Engineer: The target is an Hpt domain-containing protein from Paracoccus: MIDWDRVAELRSDLGPEEFFPVIELFVDEVEAVALRLSRDDAARLERDLHILKGSAWNLGMRGFGDRCGEAEALAAQGAVDAIDLDALLQHYADSKAAFTRDIGRLMAGELPDHGWRDEG

The starting nanobody, numbered sequentially along its chain, is: EVQLVESGGGLVQPGGSLRLSCAASGRILLGMTMGWFRQAPGKGRELVASIELLKKSTYYPDSVEGRFTISRDNAKRMVYLQMNSLRAEDTAVYYCAASHDDLGPDGDVYWGQGTQVTVSS

The predicted pose of the binder on its target:
């Protein structure tokens, strides 16, 4: 799910002029790596999942980041066949949709700190 | 995958100032920690400033605290090092560095080619 407290922290840190442009660039960067995930090289998969975990957490995509961390642990154990990459990418897509849908409300001050996006 | 290009080095008198620039390109830049290291002749590389690009969090060792300032322009993918009150012991090759984790010895760190800073009368 989305950590809107983290997203609000990013807005504060980046400022009003940088927030949307930087967030768009960062989402594009994360998506490019997510879309290239592959079991072909276990060490590369582990490394990519590690980077995605940290980047997703930084962006406020906590659910997706947690799923990347779980997959990273499996890759580190050599259990790459146990990683469901399609499910992981679906979680990313759901997270991006939620992020995109609700970020406008956060910028307008409509979302409380309590995650109102789930009342949908 | 990440490429770093430094500029702004040169010769300066003691007490003077220089501003170093680092241009970054590649993937997932905005989630990185970036910084500046220096290496004097016969010595190892020493971290002199770091910044997390998405946060205002910075770090400086005591040797440069109050004299050096790191800053970033995320839209331009630039990191800067403002160096004031320069001393002879600041003479070194300065390297821009970046990592998805941290800039410690266990981190997977990308390095620039370096830019020479010489503080001499």
């Amino acid at each position: 799910m989305i950590d809107w407290d983290r997203v609000a922290e990013l807005r504060s840190d980046l400022g009003p002029e940088e927030f949307f442009p930087v967030i768009e660039l960062f989402v594009d960067e994360v998506e490019a790596v997510a879309l290239r995930l592959s079991r072909d090289d276990a060490a590369r998969l582990e490394r990519d999942l590690h980077i995605l975990k940290g980047s997703a957490w930084n962006l406020g995509m906590r659910g997706f980041g947690d799923r990347c961390g779980e997959a990273e642990a499996l890759a580190a154990q050599g259990a790459v066949d146990a990683i469901d990459l399609d499910a992981l990418l679906q979680h990313y897509a759901d997270s991006k949709a939620a992020f995109t849908r609700d970020i406008g409300r956060l910028m307008a001050g409509e979302l409380p700190d309590h995650g109102w996006r789930d009342e949908g | 995958e990440v490429q770093l290009v430094e500029s702004g080095g040169g010769l300066v008198q003691p007490g003077g100032s220089l501003r170093l620039s680092c241009a970054a390109s590649g993937r997932i830049l905005l989630g990185m920690t970036m910084g500046w290291f220096r290496q004097a002749p016969g010595k190892g590389r020493e971290l002199v400033a770091s910044i997390e690009l998405l946060k205002k969090s910075t770090y400086y060792p005591d040797s440069v605290e109050g004299r050096f300032t790191i800053s970033r322009d995320n839209a331009k993918r630039m990191v800067y090092l403002q160096m004031n009150s320069l001393r002879a012991e600041d003479t070194a090759v300065y390297y821009c560095a970046a990592s998805h984790d941290d800039l410690g010895p266990d981190g997977d760190v990308y390095w620039g080619q370096g830019t020479q800073v010489t503080v001499s009368s």

Analyst: All structures and effects here come from a prediction model and may not reflect real binding.

Engineer: Is L29F+L30E+G31Y a tighter or a looser binder than the starting design, our incumbent?

Analyst: Looser, by prediction. In the incumbent's CDR1, L29 and L30 make backbone hydrogen bonds to target E29, L30 rests against target L25, F26 and E29, and G31 grazes target F26 and N58. The candidate has no reliable pose. A glutamate beside greasy, acidic surface and a bulky tyrosine are both plausible culprits.

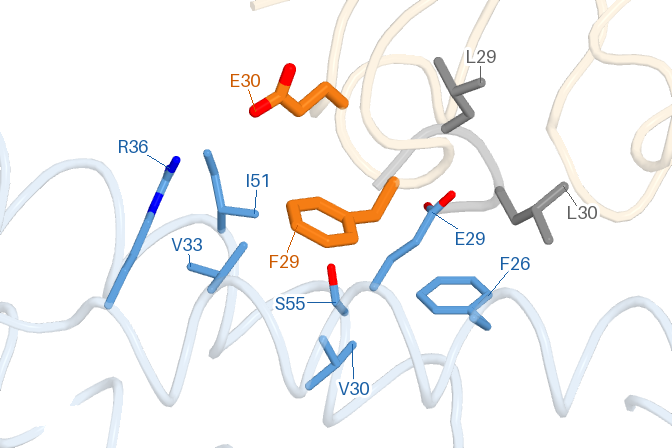
L29F and L30E near target F26, E29 and V33, with old side chains gray, new ones orange and target residues blue. Dashes in these pictures mark polar contacts in a single prediction; the discussion ignores those that don't recur across predictions.

Engineer: Rate L29F+M32A+E52K as positive, negative or null for affinity.

Analyst: Negative, most likely, as the model has it. It cannot place this candidate confidently. Neither M32 in CDR1 nor E52 in CDR2 touches the target steadily in the incumbent, so lost contacts offer little explanation. They may support the loops' shape.

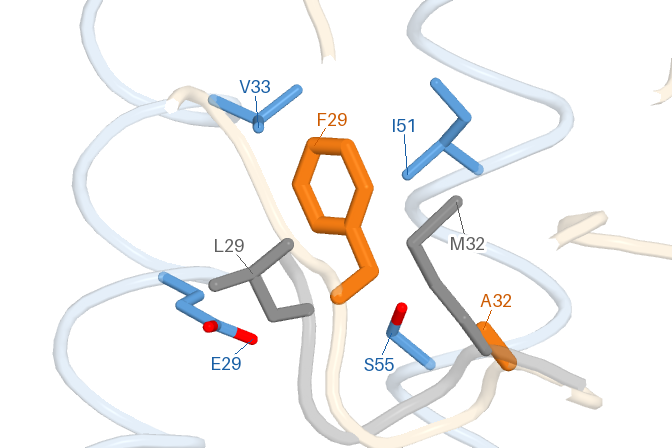
L29F and M32A with target E29, V33 and I51.

Engineer: How does L29F alone fare against the incumbent?

Analyst: About equally, in the prediction, so it is not kept. Phenylalanine makes the same backbone hydrogen bond to target E29 as leucine. That suggests the earlier losses involve the accompanying replacements.

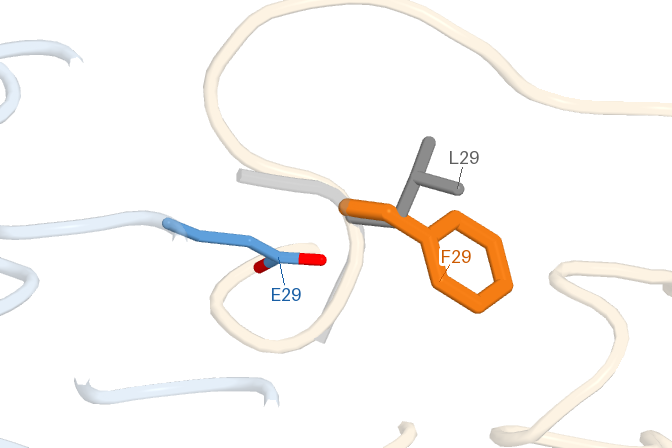
L29F beside target E29.

Engineer: Does L30I+G31R bind more tightly or more loosely?

Analyst: Far more loosely, the model predicts. No dependable pose remains to show L30's packing on target L25 and F26. Isoleucine retains the greasy character, so I suspect the long, charged arginine where glycine sits close to the target, though the pair doesn't separate them.

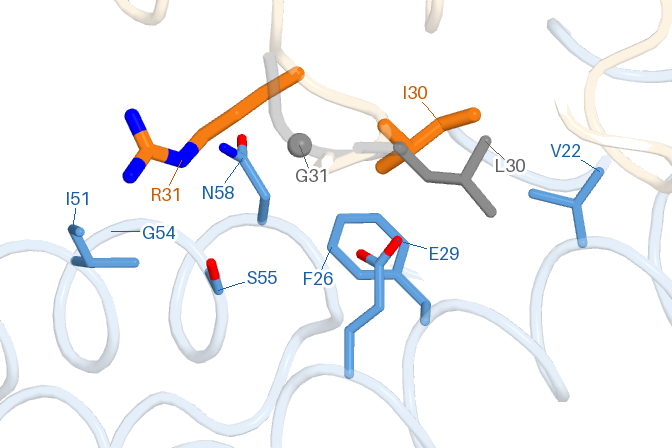
L30I and G31R among target F26, E29 and N58.

Engineer: What is your rating for L29R?

Analyst: Strongly negative for predicted affinity. The incumbent's contact here is a backbone bond to target E29, yet with arginine the whole pose becomes uncertain. Since phenylalanine is tolerated, this position seems to need a hydrophobic side chain, even next to an acidic target residue.

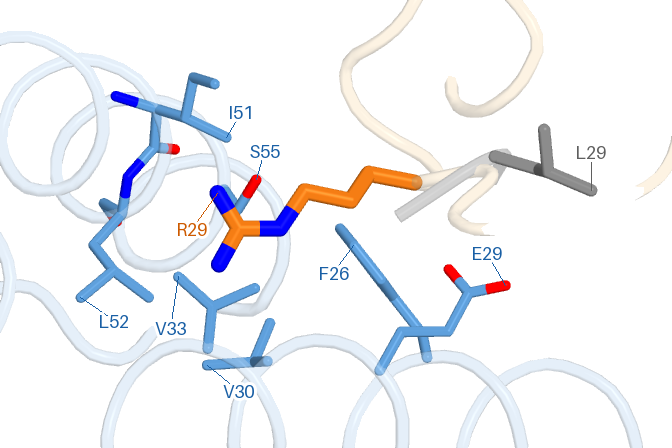
L29R, with the candidate laid onto the earlier design's pose, near target F26, E29 and V33.

Engineer: How does R27Q compare with the incumbent?

Analyst: Predicted binding is about equal, so the incumbent stays. R27 in CDR1 lies near the like charges of target R36 and R44, while glutamine only brushes R36. Binder L29 gains packing on target E29 and V33, but binder I28 loses its hold on those and on I51. Removing the charge is apparently not enough.

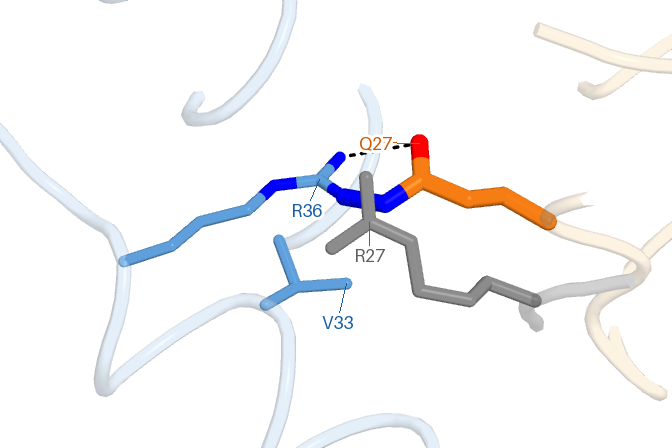
R27Q beside target V33 and R36.

Engineer: Tighter or looser for L29K+L54W?

Analyst: Much looser, as computed. In the incumbent, L29 bonds to target E29 and L54 in CDR2 lies against target L10 and F26, whereas the candidate has no trustworthy placement. Lysine may repeat arginine's problem at position 29, and tryptophan may be too large for that patch.

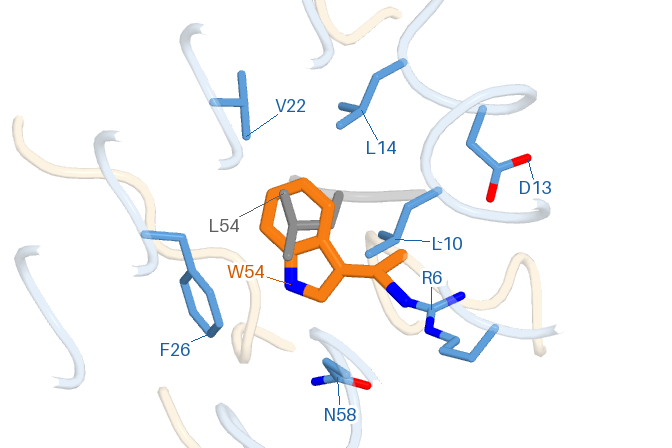
L54W among target L10, D13 and F26.

Engineer: Is R27W+L30R+H100V positive, negative or null?

Analyst: Probably negative, according to the model, which settles on no pose. Tryptophan removes the like charge near target R36, but arginine puts a charge where L30 meets target L25 and F26. Valine also shortens H100, the CDR3 residue resting on target I51. The blame cannot be divided.

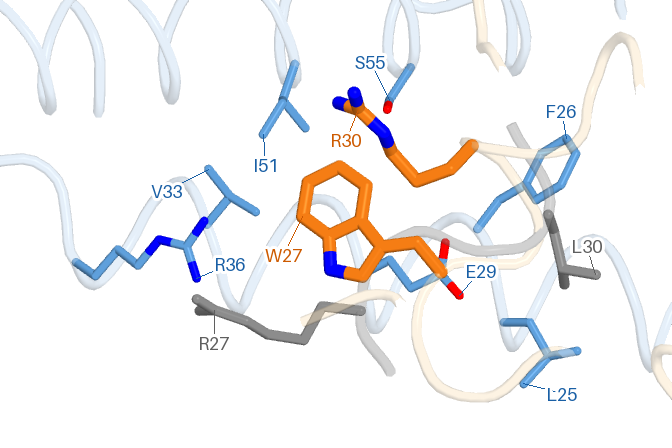
R27W and L30R with target L25, F26, V33 and R36.

Engineer: How does I28R fare?

Analyst: Far worse, by prediction. I28 in CDR1 packs against target E29, V33 and I51, and arginine leaves no convincing pose. A charged group is probably costly to bury against that valine and isoleucine.

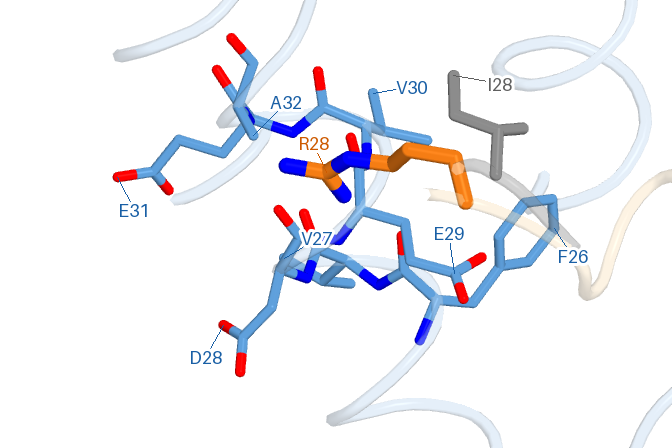
I28R, with the candidate laid onto the earlier design's pose, near target F26, E29 and V30.

Engineer: And is I28G tighter or looser?

Analyst: Far looser in the model, again without a reliable pose. Glycine adds no charge, but it removes the side chain touching target V33 and I51 and makes the loop more flexible. The isoleucine itself seems to matter.

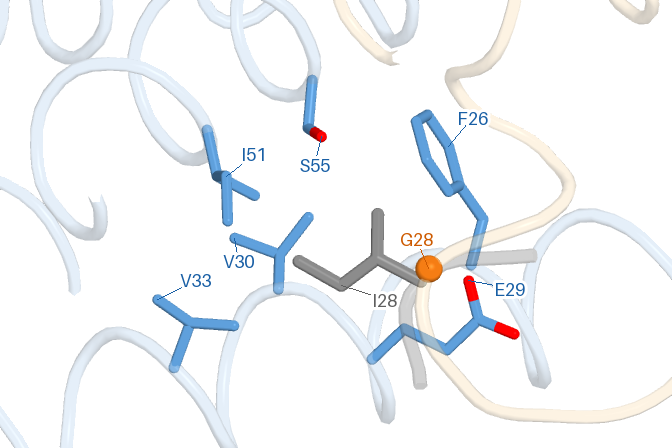
I28G with target E29, V33 and I51.

Engineer: How would you rate R27L+L29F+L30I?

Analyst: Positive for predicted affinity, and it becomes the incumbent. L27 packs on target V33 and R36, where arginine faced a like charge. F29 and I30 keep their backbone bonds to target E29, and I30 still covers target L25 and F26. The new packing at 27 is a plausible reason, but neither R27L nor L30I is isolated.

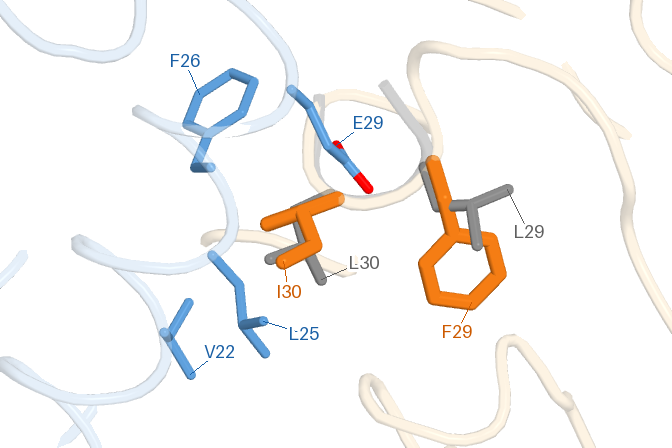
L30I and L29F beside target L25, F26 and E29.

Engineer: How does Y110G do against this incumbent?

Analyst: About equally, the model says, and it is not carried forward. Y110 in CDR3 only grazes target R47, and glycine makes no lasting contact. The ring appears to contribute little.

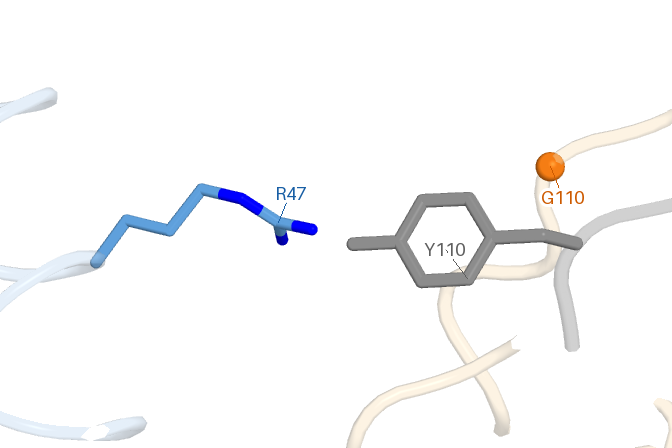
Y110G near target R47.

Engineer: Would K55Q be tighter or looser?

Analyst: Tighter, as predicted, making it the new incumbent. K55 in CDR2 leans on target D13 but sits near the positive target R6. Glutamine removes that like-charge pairing and brings a backbone hydrogen bond with D13. This seems to outweigh binder I28 slipping away from target I51.

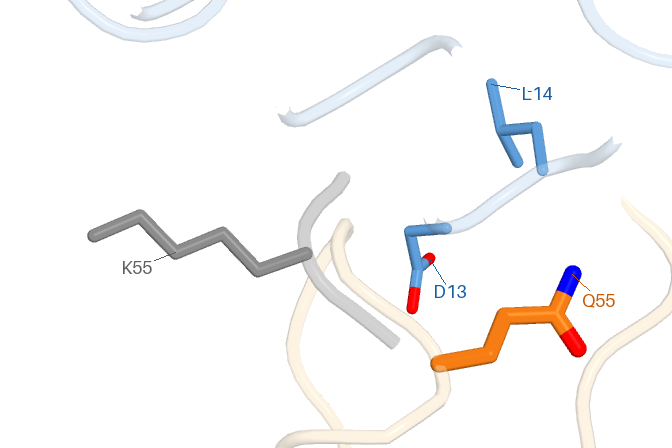
K55Q, with the old binder laid onto the new pose, beside target D13 and L14.

Engineer: What rating does F29N+L54H+H100V get?

Analyst: Strongly negative in the prediction, with no pose to trust. In the incumbent, F29 bonds to target E29, L54 packs on target E9, L10 and D13, and H100 touches target I51. Making two hydrophobic positions polar could explain it, though valine's share is unknown.

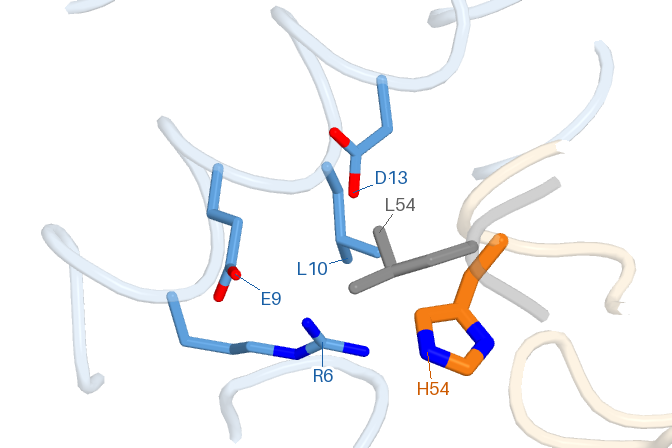
L54H with target R6, E9, L10 and D13.

Engineer: How does L53I+Y110K fare?

Analyst: Far better, by prediction, and both replacements enter the incumbent. The contacts don't explain why. L53 in CDR2 packs on target L10 and F26, while isoleucine has no steady contact, and position 110 has none before or after. Loop shape or overall charge may matter, but neither replacement can take the credit alone.

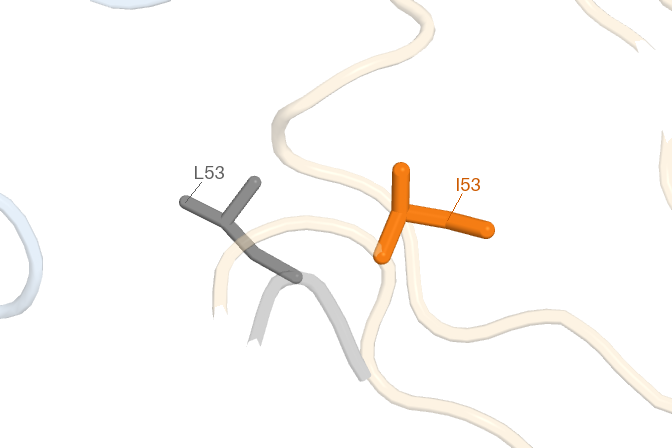
L53I, with the old binder laid onto the new pose and no target residue close enough to be drawn.

Engineer: Is I28L tighter or looser than the incumbent?

Analyst: Far looser, the model predicts. Leucine keeps the packing on target V33 and even reaches target I51. Elsewhere, however, binder L54 leaves target N58, and framework R72 loses its salt bridge with target E18. Moving the side chain's branch point may shift how the whole nanobody sits.

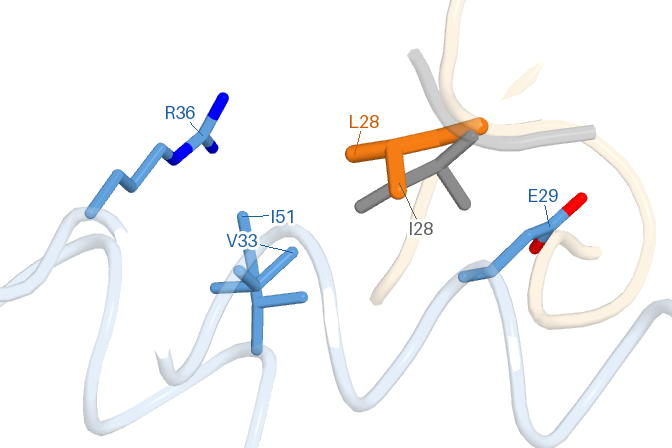
I28L among target E29, V33, R36 and I51.

Engineer: Rate G31S for affinity.

Analyst: Negative, most likely, on this prediction, so the incumbent stands. Serine packs on target F26 and hydrogen-bonds to target S55, and binder Q55 gains a bond to target D13. But G31's backbone bond to target E29 disappears. Glycine may permit a backbone shape that the new contacts cannot make up for.

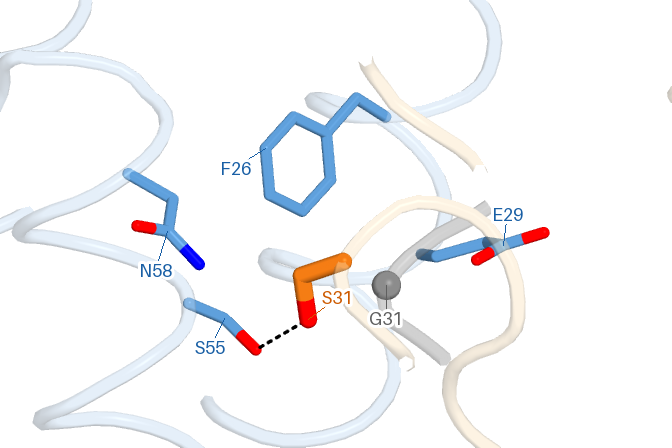
G31S with target F26, E29, S55 and N58.

Engineer: Which design is best overall?

Analyst: The one carrying R27L+L29F+L30I+L53I+K55Q+Y110K, which is predicted to bind far better than the start, with a confidently modelled interface: EVQLVESGGGLVQPGGSLRLSCAASGLIFIGMTMGWFRQAPGKGRELVASIEILQKSTYYPDSVEGRFTISRDNAKRMVYLQMNSLRAEDTAVYYCAASHDDLGPDGDVKWGQGTQVTVSS

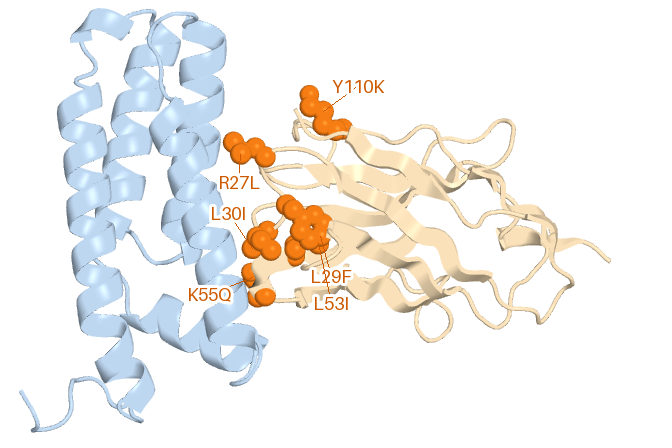
The whole final complex, with the target pale blue, the binder pale orange and side chains that differ from the start as orange spheres.

Engineer: So what does this target want from a binder?

Analyst: The predictions favor a hydrophobic CDR1 laid against its helices. Binder L27 covers target A32, V33 and R36, I28 meets target V33, and I30 packs on target L25, F26 and E29. Target E29 is the polar anchor, taking backbone hydrogen bonds from binder F29, I30 and G31 and a salt bridge from framework R77.

In CDR2, the favored design sets L54 against target L10, F26 and N58, with a neutral Q55 bonding to target R6 and resting on D13. Binder K56 and R72 form salt bridges with target E18. In CDR3, H100 packs on target I51 and D101 bonds to target H50. I53 and K110 are favored as a pair, without steady contacts of their own.

The predictions favor isoleucine specifically at binder position 28, leucine or phenylalanine at 29, leucine or isoleucine at 30, and glycine at 31. They argue against charged side chains anywhere in that stretch and against lysine near target R6. Bulky or polar replacements at binder position 54 also look risky, though those appear only in combinations.